# Mutations in an antibody Fv directed at *Mesorhizobium* glutaredoxin

The target, glutaredoxin from an unclassified *Mesorhizobium*: MRKIEIYGRQGCTPCANAKKFCAEHGFNFVYRDVIEDPQARAEMLARNPKATTVPQIFIGDTLVGGYAELSGRPLNELQQMIGE

The starting Fv, numbered sequentially along each chain: VH: EVQLQESGPSLVKPSQTLSLTCSVTGDSITKDEWSWIRKFPGNKLEYMGYISSKGHIYYHPSLKSRISITRDTSKNQYYLQLNSVTTEDTATYYCARDDFDYWGQGTSVTVSS VL: DIVLTQSPATLSVTPGDSVSLSCRASQSVFIHLHWYQQKSHESPRLLIKYTNELASGIPSRFSGSGSGTDFTLSINSVETEDFGMYFCQQEGIDTYTFGGGTKLEIK

Computed backbone of the complex, before any changes:
């Protein structure tokens, strides 16, 4: 199964909403704080060099986007991207 | 309730260092991100920088050569130093919490001979 | 650097009028655009966060819309306490910038 990775920061409402969305649907996720962890910031930018905002959300190696892109996908599509 | 209060001189001479203190009550400064913002005559706002909950610092690139932000967690205070000031640094200076939901009242600083 | 351009610089209106204030970003900020009000001799007050979310305690006559590079703050039926400065502000990963402001004044 692929995990959801959320790159975010403190004080970011869409970042908190992404975590809440994953918890509410039983999706396992890893949260990386890009302000408090410089390694997380470098990794996020290596994976999406065009990123200008947080959150940046990945399922496996696939960039989903921000919270709107995550929450706007049909749940069956998200489940398929995560796998079994 | 979180409250912020700026303090420091109201008048600074050109080429000197402006030093300001933000005193925070109602929570620990180690739990949030804390910013400095200034408003120029003519109502223009400029974001200056922040110190994170773990002490990581960001400075706006336009100020990076002159600005320093530090904190003293035992006093629950954080500080702004701006070196080599000119009359163009005349502004009202604000401290603010991470999502800008809490601001200090502001302190007016004039840079003049 | 992201530049936020606010227009108009000044809006003169009568209480009861409805107005729209514009904020344009030099590149996409997605939904990461906030609006503040600042009255004379006061600190800025957060009005709208993330394009269209009213901050706590803000009257429903305020609303926000837009995305990407074009954003609007709307005030439906301006009240006398609404006169003052309005600023937009973008939130990047670790950077913030403010627009130049719009002054809302009584006609």
């Amino acid at each position: 199964m692929r995990k959801i990775e959320i790159y975010g920061r403190q004080g970011c409402t869409p970042c908190a909403n992404a975590k809440k969305f994953c918890a509410e649907h039983g999706f396992n996720f890893v949260y990386r704080d890009v302000i408090e962890d410089p390694q997380a910031r470098a990794e996020m930018l290596a994976r999406n060099p065009k990123a200008t905002t947080v959150p940046q959300i990945f399922i496996g190696d696939t960039l989903v986007g921000g919270y709107a892109e995550l929450s706007g996908r049909p749940l069956n599509e998200l489940q398929q991207m995560i796998g079994e | 309730e979180v409250q912020l209060q700026e303090s420091g001189p109201s008048l600074v001479k050109p080429s000197q260092t402006l030093s300001l203190t933000c005193s925070v009550t109602g929570d620990s400064i180690t739990k949030d991100e804390w910013s400095w913002i200034r408003k120029f005559p003519g109502n223009k706002l400029e974001y200056m920088g922040y110190i994170s909950s773990k002490g990581h610092i960001y400075y706006h690139p336009s100020l990076k050569s002159r600005i320093s932000i530090t904190r003293d967690t035992s006093k629950n205070q954080y500080y702004l130093q701006l070196n080599s000031v000119t009359t163009e640094d005349t502004a009202t200076y604000y401290c603010a919490r991470d999502d800008f939901d809490y601001w200090g009242q502001g302190t007016s600083v004039t840079v003049s001979s | 650097d992201i530049v936020l351009t606010q227009s108009p610089a000044t809006l003169s209106v009568t209480p009861g009028d409805s107005v729209s204030l514009s904020c344009r970003a030099s590149q996409s900020v997605f939904i990461h655009l906030h609006w503040y009000q600042q009255k004379s001799h006061e600190s800025p007050r957060l009005l709208i966060k993330y394009t269209n979310e009213l901050a706590s305690g803000i009257p429903s006559r305020f609303s926000g819309s837009g995305s990407g590079t074009d954003f609007t703050l709307s005030i439906n039926s301006v009240e006398t306490e609404d006169f003052g400065m309005y600023f937009c502000q973008q939130e990047g990963i670790d950077t913030y910038t403010f627009g130049g402001g719009t002054k809302l004044e009584i006609k």

None of these binders has been made or assayed, so all structures and binding effects are computed predictions.

## VL Leu30 and Gln94

The starting design is the first reference, and mutations carry forward only when they improve on the reference. The first candidate has leucine in place of VL Phe30, which rests against target Thr53, and glutamine in place of VL Asp94, which forms a salt bridge with target Arg41. There is reason to expect binding to be neither stronger nor weaker. Both new residues only graze the target, but VL Glu53 gains a hydrogen bond to target Thr13, which may compensate.

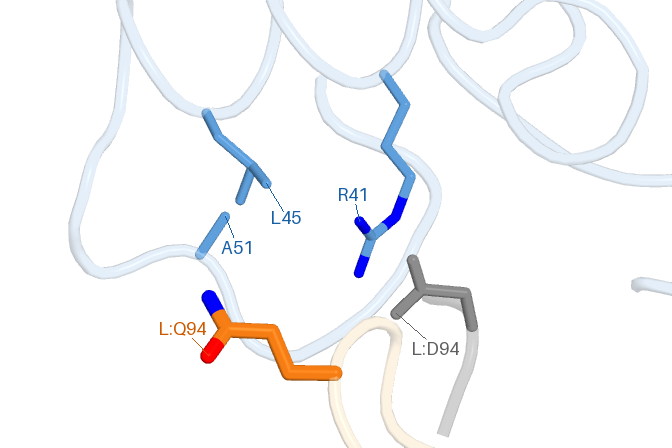
Glutamine in place of VL Asp94 near target Arg41, Leu45 and Ala51, with the old side chain gray, the new one orange and target residues blue. Each close-up shows one of several predicted models, with close polar atoms joined by dashes; only those that persist from model to model count as bonds in the text.

## VH Asp52 and Glu54, VL Glu94

Aspartate in place of VH Ser52 and glutamate in place of VH Lys54 alter two residues hydrogen-bonded to target Glu36, while glutamate in place of VL Asp94 lengthens the partner of Arg41. Of the two designs, the reference is predicted to bind far better. The candidate has no reliable docking, plausibly because the new VH carboxylates repel Glu36.

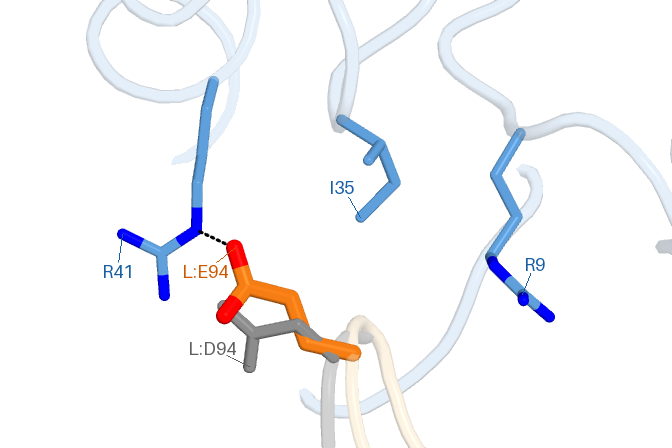
Glutamate in place of VL Asp94, with target Arg9, Ile35 and Arg41.

## VH Asp53

Aspartate in place of VH Ser53 changes a residue whose backbone and side chain both hydrogen-bond to target Glu36. Predicted affinity falls sharply, and no convincing complex emerges. This lone mutation suggests that negative charge is poorly tolerated beside Glu36.

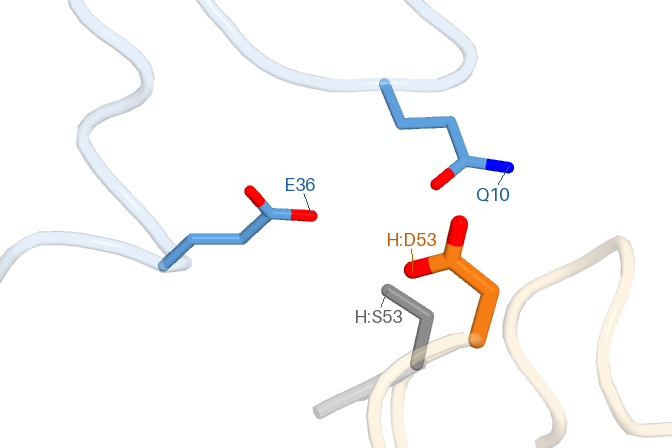
Aspartate in place of VH Ser53, with target Gln10 and Glu36.

## VL Gly28 and Tyr92

This candidate has glycine in place of VL Ser28, which grazes target Thr52, and tyrosine in place of VL Gly92, which lightly meets target Arg9, Thr52 and Thr53. Its modelled hold is much weaker and its placement uncertain. The ring may be too bulky here, although the added flexibility of glycine could also contribute.

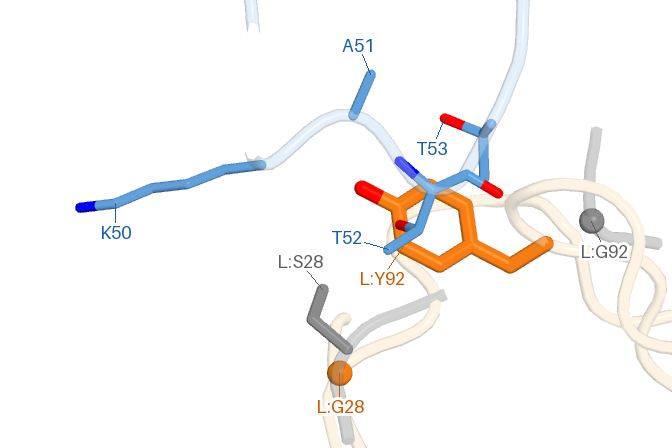
Tyrosine in place of VL Gly92 and glycine in place of VL Ser28, with target Lys50, Ala51, Thr52 and Thr53.

## VL Asp92

Aspartate in place of VL Gly92 revisits that marginal contact alone. The candidate is expected to bind about as well as the reference. The aspartate brushes target Arg9 and Thr52 without forming a salt bridge, so a small side chain apparently fits but adds little.

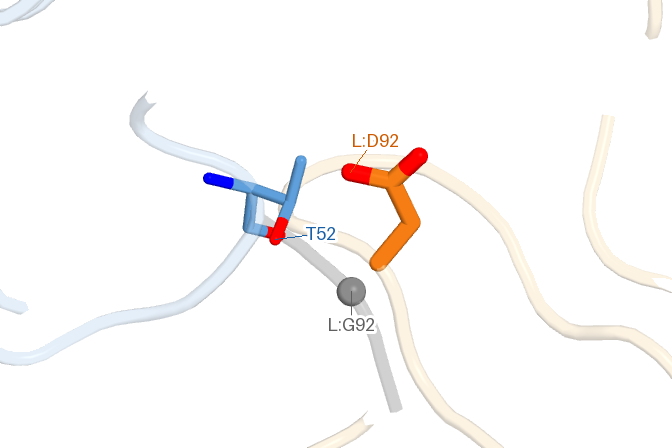
Aspartate in place of VL Gly92, with target Thr52.

## VL Ser50, Thr94 and Trp96

Serine in place of VL Tyr50 removes a ring lying against target Thr13 and Pro14. Threonine in place of VL Asp94 and tryptophan in place of VL Tyr96 alter the partners of target Arg41 and Arg9, respectively. The binder ends up with far worse predicted binding and no dependable orientation. Disturbing three contacts at once may be too much, and their separate costs are unknown.

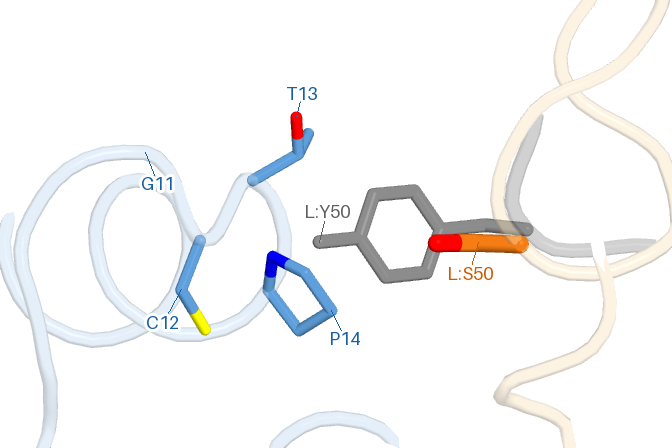
Serine in place of VL Tyr50, with target Gly11, Cys12, Thr13 and Pro14.

## VH Leu50, VL Val93 and Gly94

Here leucine stands in place of VH Tyr50, which touches target Ile35, and glycine in place of VL Asp94, the partner of Arg41. Valine in place of VL Ile93 shortens a residue nestled against target Met44, Thr52 and Thr53. There is reason to expect much weaker binding. No trustworthy arrangement is found, perhaps because the three smaller side chains leave gaps.

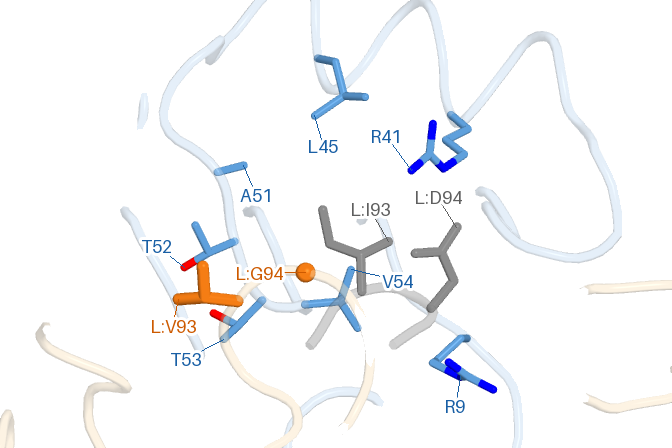
Valine in place of VL Ile93 and glycine in place of VL Asp94, with target Arg9, Arg41, Leu45 and Ala51 to Val54.

## VH Lys50

Lysine in place of VH Tyr50 changes the contact with target Ile35 alone. Of the two designs, the candidate is predicted to be much the better binder, and it becomes the reference. Lysine still lies against Ile35, and VH Tyr58 now meets that residue too, hydrogen-bonding to its backbone. Exchanging the ring for a flexible chain may let Tyr58 settle in, outweighing the positive charge placed near target Arg9.

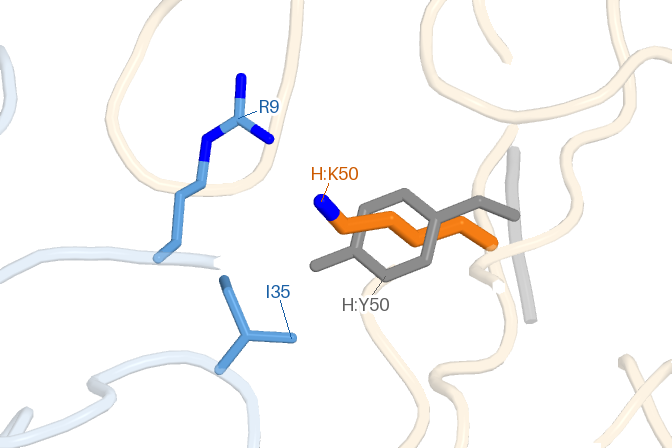
Lysine in place of VH Tyr50, with target Arg9 and Ile35.

## VL Asn91

Asparagine in place of VL Glu91 neutralizes a residue salt-bridged to target Arg9. Predicted affinity is greatly diminished, with no credible docking. The carboxylate may be needed to balance the positive charge around Arg9, now including VH Lys50.

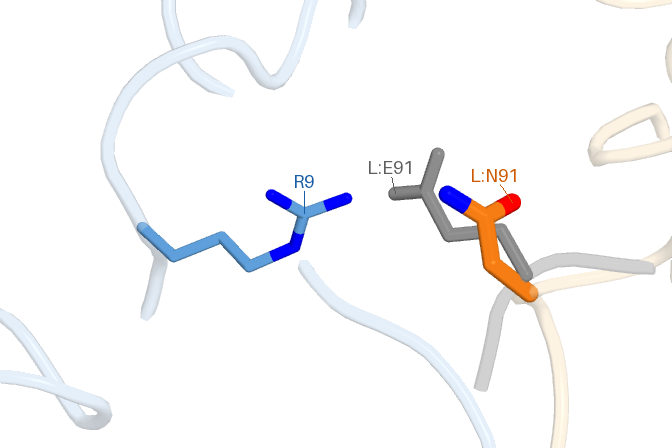
Asparagine in place of VL Glu91, with target Arg9.

## VH Asp58

Aspartate in place of VH Tyr58 removes the ring and hydroxyl that engage target Ile35. The computed hold on the target is far weaker. Aspartate makes no lasting contact, and new hydrogen bonds elsewhere do not make up the loss. The tyrosine's reach and nonpolar surface therefore appear important.

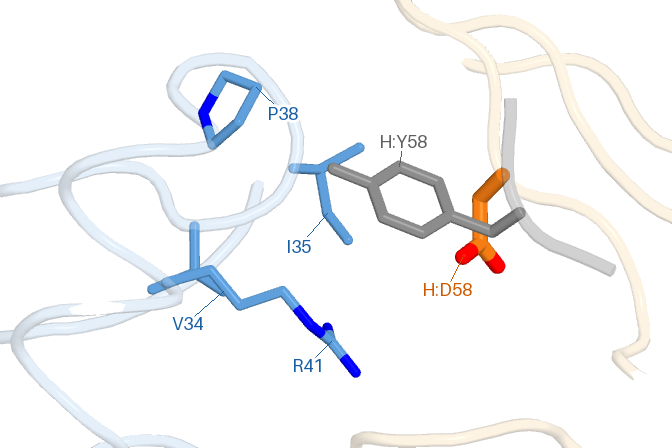
Aspartate in place of VH Tyr58, with target Val34, Ile35, Pro38 and Arg41.

## VH Lys53 and Tyr56

This candidate has lysine in place of VH Ser53, whose backbone bonds to target Glu36, and tyrosine in place of VH His56, which bonds to the Glu36 backbone and touches Glu36 and Pro38. It is predicted to bind better and becomes the reference. Lysine keeps the backbone bond, lies along target Gln10 and Glu36, and hydrogen-bonds to Gln10. Tyrosine keeps the packing without the hydrogen bond. The lysine's extra contacts may explain the gain, but neither mutation is tried alone.

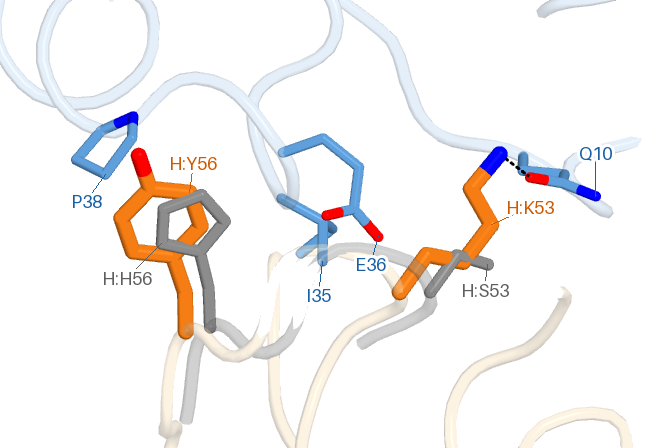
Tyrosine in place of VH His56 and lysine in place of VH Ser53, with target Gln10, Ile35, Glu36 and Pro38.

## VH Arg56, VL Arg50 and Ser96

Arginine stands in place of both VH Tyr56, which covers target Glu36 and Pro38, and VL Tyr50, which covers target Cys12 to Pro14. Serine in place of VL Tyr96 shortens a hydrogen-bond partner of Arg9. The binder ends up with much poorer predicted binding. The arginines keep most of the old contacts, whereas serine no longer reaches the target. That loss is a plausible cause, along with VL Glu53 letting go of target Thr13.

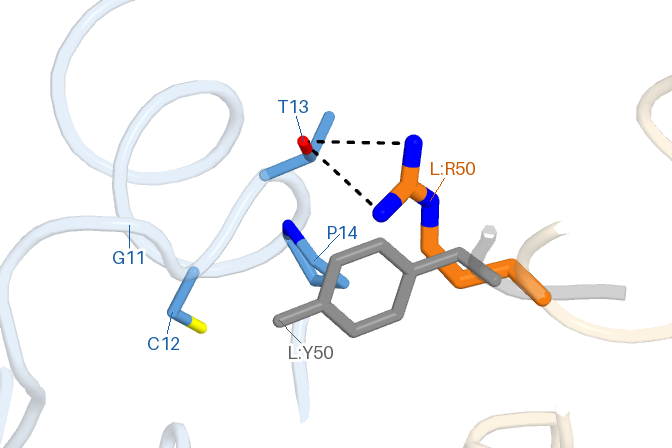
Arginine in place of VL Tyr50, with target Gly11, Cys12, Thr13 and Pro14.

## VH Tyr98, VL Leu91

Tyrosine in place of VH Asp98 and leucine in place of VL Glu91 remove two salt bridges to target Arg9. There is reason to expect weaker binding. Tyrosine settles against target Gln10 and Gly11, while leucine only skims Thr53. The new packing probably repays only part of the lost charge pairing.

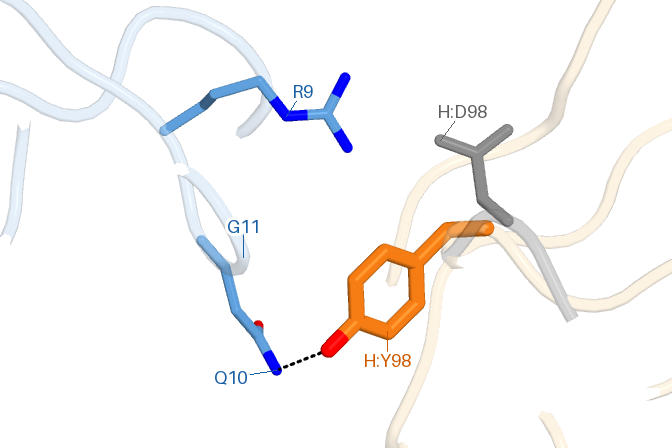
Tyrosine in place of VH Asp98, with target Arg9, Gln10 and Gly11.

## VH Asn32, Arg33 and Glu101

Arginine in place of VH Glu33 reverses a charge that pairs with target Arg9 but lies near target Glu36. With it come asparagine in place of VH Asp32, which grazes Gln10, and glutamate in place of VH Asp101, which has no stable target contact. Of the two designs, the candidate is the better predicted binder and becomes the reference.

Arginine hydrogen-bonds to the target Gln10 backbone and lies against Ile35, while the other two residues gain no contacts. These additions and relief of repulsion with Glu36 may outweigh the like charge near Arg9 and the loss of its bridges to VH Glu33 and VL Glu91. No mutation is isolated, so the credit is uncertain.

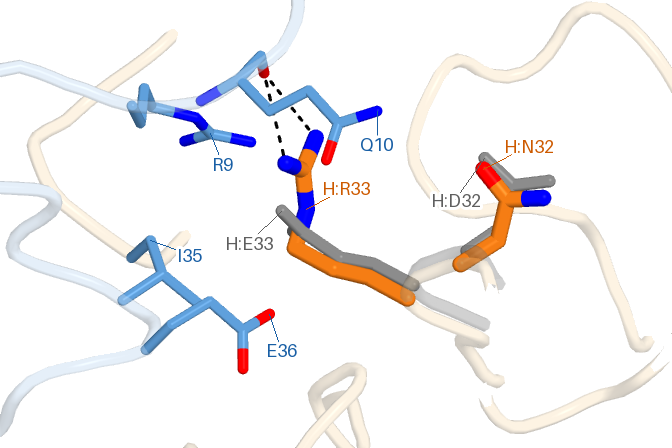
Arginine in place of VH Glu33 and asparagine in place of VH Asp32, with target Arg9, Gln10, Ile35 and Glu36.

## VH Glu33, VL Ser93

Glutamate in place of VH Arg33 reverts the residue meeting target Gln10 and Ile35. Serine in place of VL Ile93 shrinks the one lying against target Met44 and Ala51 to Thr53. Predicted affinity drops steeply, and the binding geometry is unresolved. Since earlier references accommodate VH Glu33, lost nonpolar packing at VL 93 is the likelier main cause.

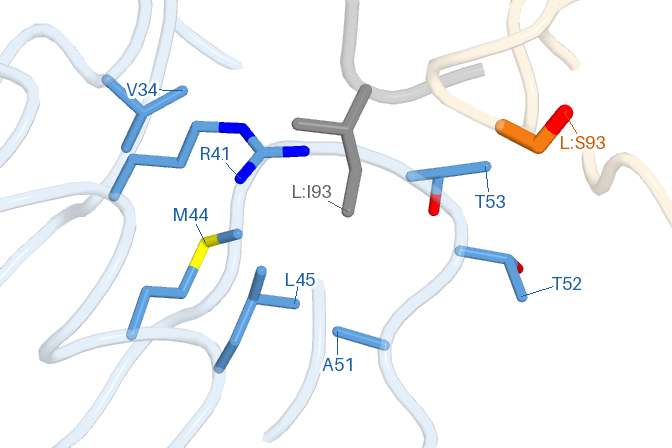
Serine in place of VL Ile93, with target Val34, Arg41, Met44, Leu45 and Ala51 to Thr53.

## VH His52, VL Asn27 and Tyr94

Histidine in place of VH Ser52 and tyrosine in place of VL Asp94 enlarge the partners of target Glu36 and Arg41. Asparagine in place of VL Gln27 alters a faint contact with target Thr52. The modelled hold is much weaker, with no settled placement. Crowding by either ring is a possible explanation.

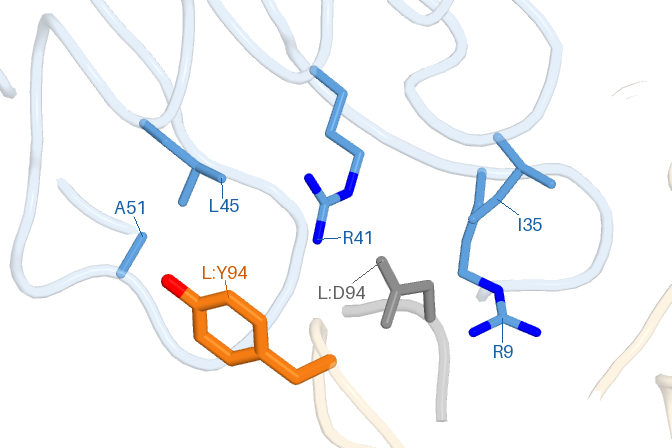
Tyrosine in place of VL Asp94, with target Arg9, Ile35, Arg41, Leu45 and Ala51.

## VH Asn52, VL Phe96

Asparagine in place of VH Ser52 and phenylalanine in place of VL Tyr96 remove hydroxyls bonded to target Glu36 and Arg9, respectively. The candidate is predicted to be a worse binder than the reference. Asparagine bonds instead to the target Ile35 backbone, VH Lys54 and Tyr56 lose contact with Glu36, and phenylalanine only brushes Arg9. Either missing hydroxyl could account for the decline.

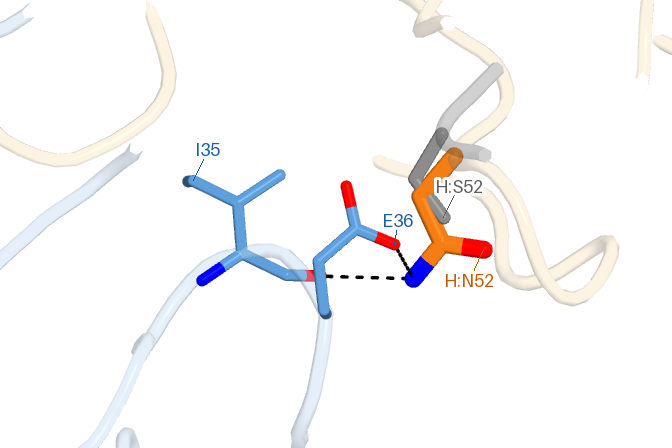
Asparagine in place of VH Ser52, with target Ile35 and Glu36.

## VH Asp56 and Glu58, VL Met93

Aspartate in place of VH Tyr56 and glutamate in place of VH Tyr58 remove rings contacting target Val34 to Glu36 and Pro38. Methionine in place of VL Ile93 alters the packing against target Met44 and Ala51 to Thr53. The binder ends up with far weaker expected binding and no reliable fit. Lost aromatic contact and added negative charge near Glu36 are likely contributors, while methionine's effect cannot be separated.

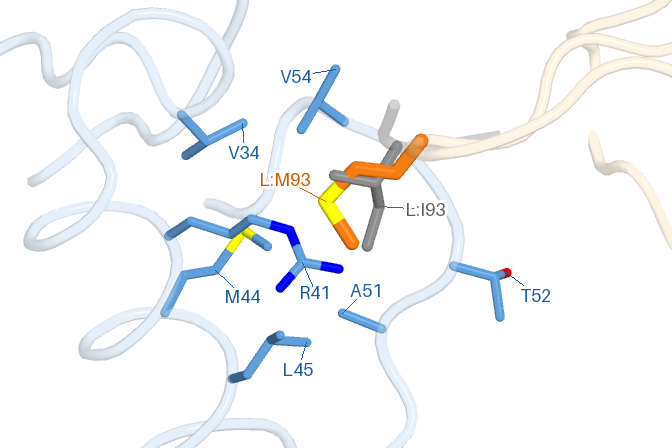
Methionine in place of VL Ile93, with target Val34, Arg41, Met44, Leu45, Ala51, Thr52 and Val54.

## The resulting design

The best design carries VH Asn32, Arg33, Lys50, Lys53, Tyr56 and Glu101, with VL unchanged. Its interface is modelled with confidence, and it is predicted to bind far better than the starting Fv.

Its sequence: VH: EVQLQESGPSLVKPSQTLSLTCSVTGDSITKNRWSWIRKFPGNKLEYMGKISKKGYIYYHPSLKSRISITRDTSKNQYYLQLNSVTTEDTATYYCARDDFEYWGQGTSVTVSS VL: DIVLTQSPATLSVTPGDSVSLSCRASQSVFIHLHWYQQKSHESPRLLIKYTNELASGIPSRFSGSGSGTDFTLSINSVETEDFGMYFCQQEGIDTYTFGGGTKLEIK

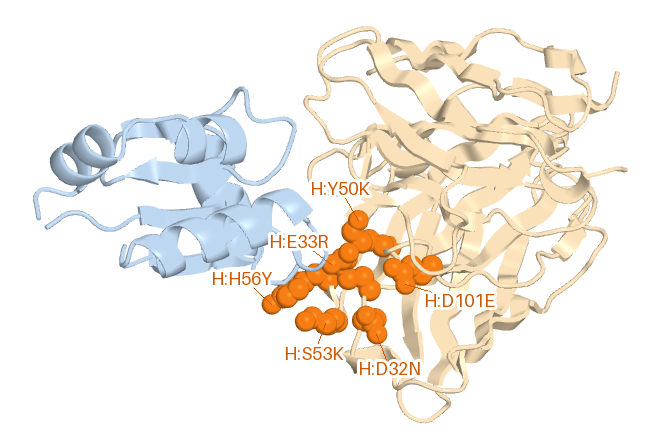
The final complex, with the target pale blue, the binder pale orange and side chains that differ from the start as orange spheres.

Around target Gln10 and Val34 to Pro38, the predictions favor long basic side chains at VH 33, 50 and 53, tyrosines at VH 56 and 58, and a small hydroxyl at VH 52. The clearest evidence, from single mutations, supports VH Lys50 and Tyr58 and argues against aspartate at VH 53.

At target Arg9, they favor keeping VH Asp98, the VL Tyr96 hydroxyl and VL Glu91, although the last no longer forms a salt bridge. Elsewhere, they favor VL Ile93 against target Met44 and Ala51 to Thr53, and VL Tyr50 against target Cys12 to Pro14, though both are changed only in combination. The salt bridge from VL Asp94 to target Arg41 appears dispensable in at least one setting.

The predictions advise against new acidic residues facing target Glu36, bulky rings at VH 52 or VL 92, and stripping the polar partners from target Arg9.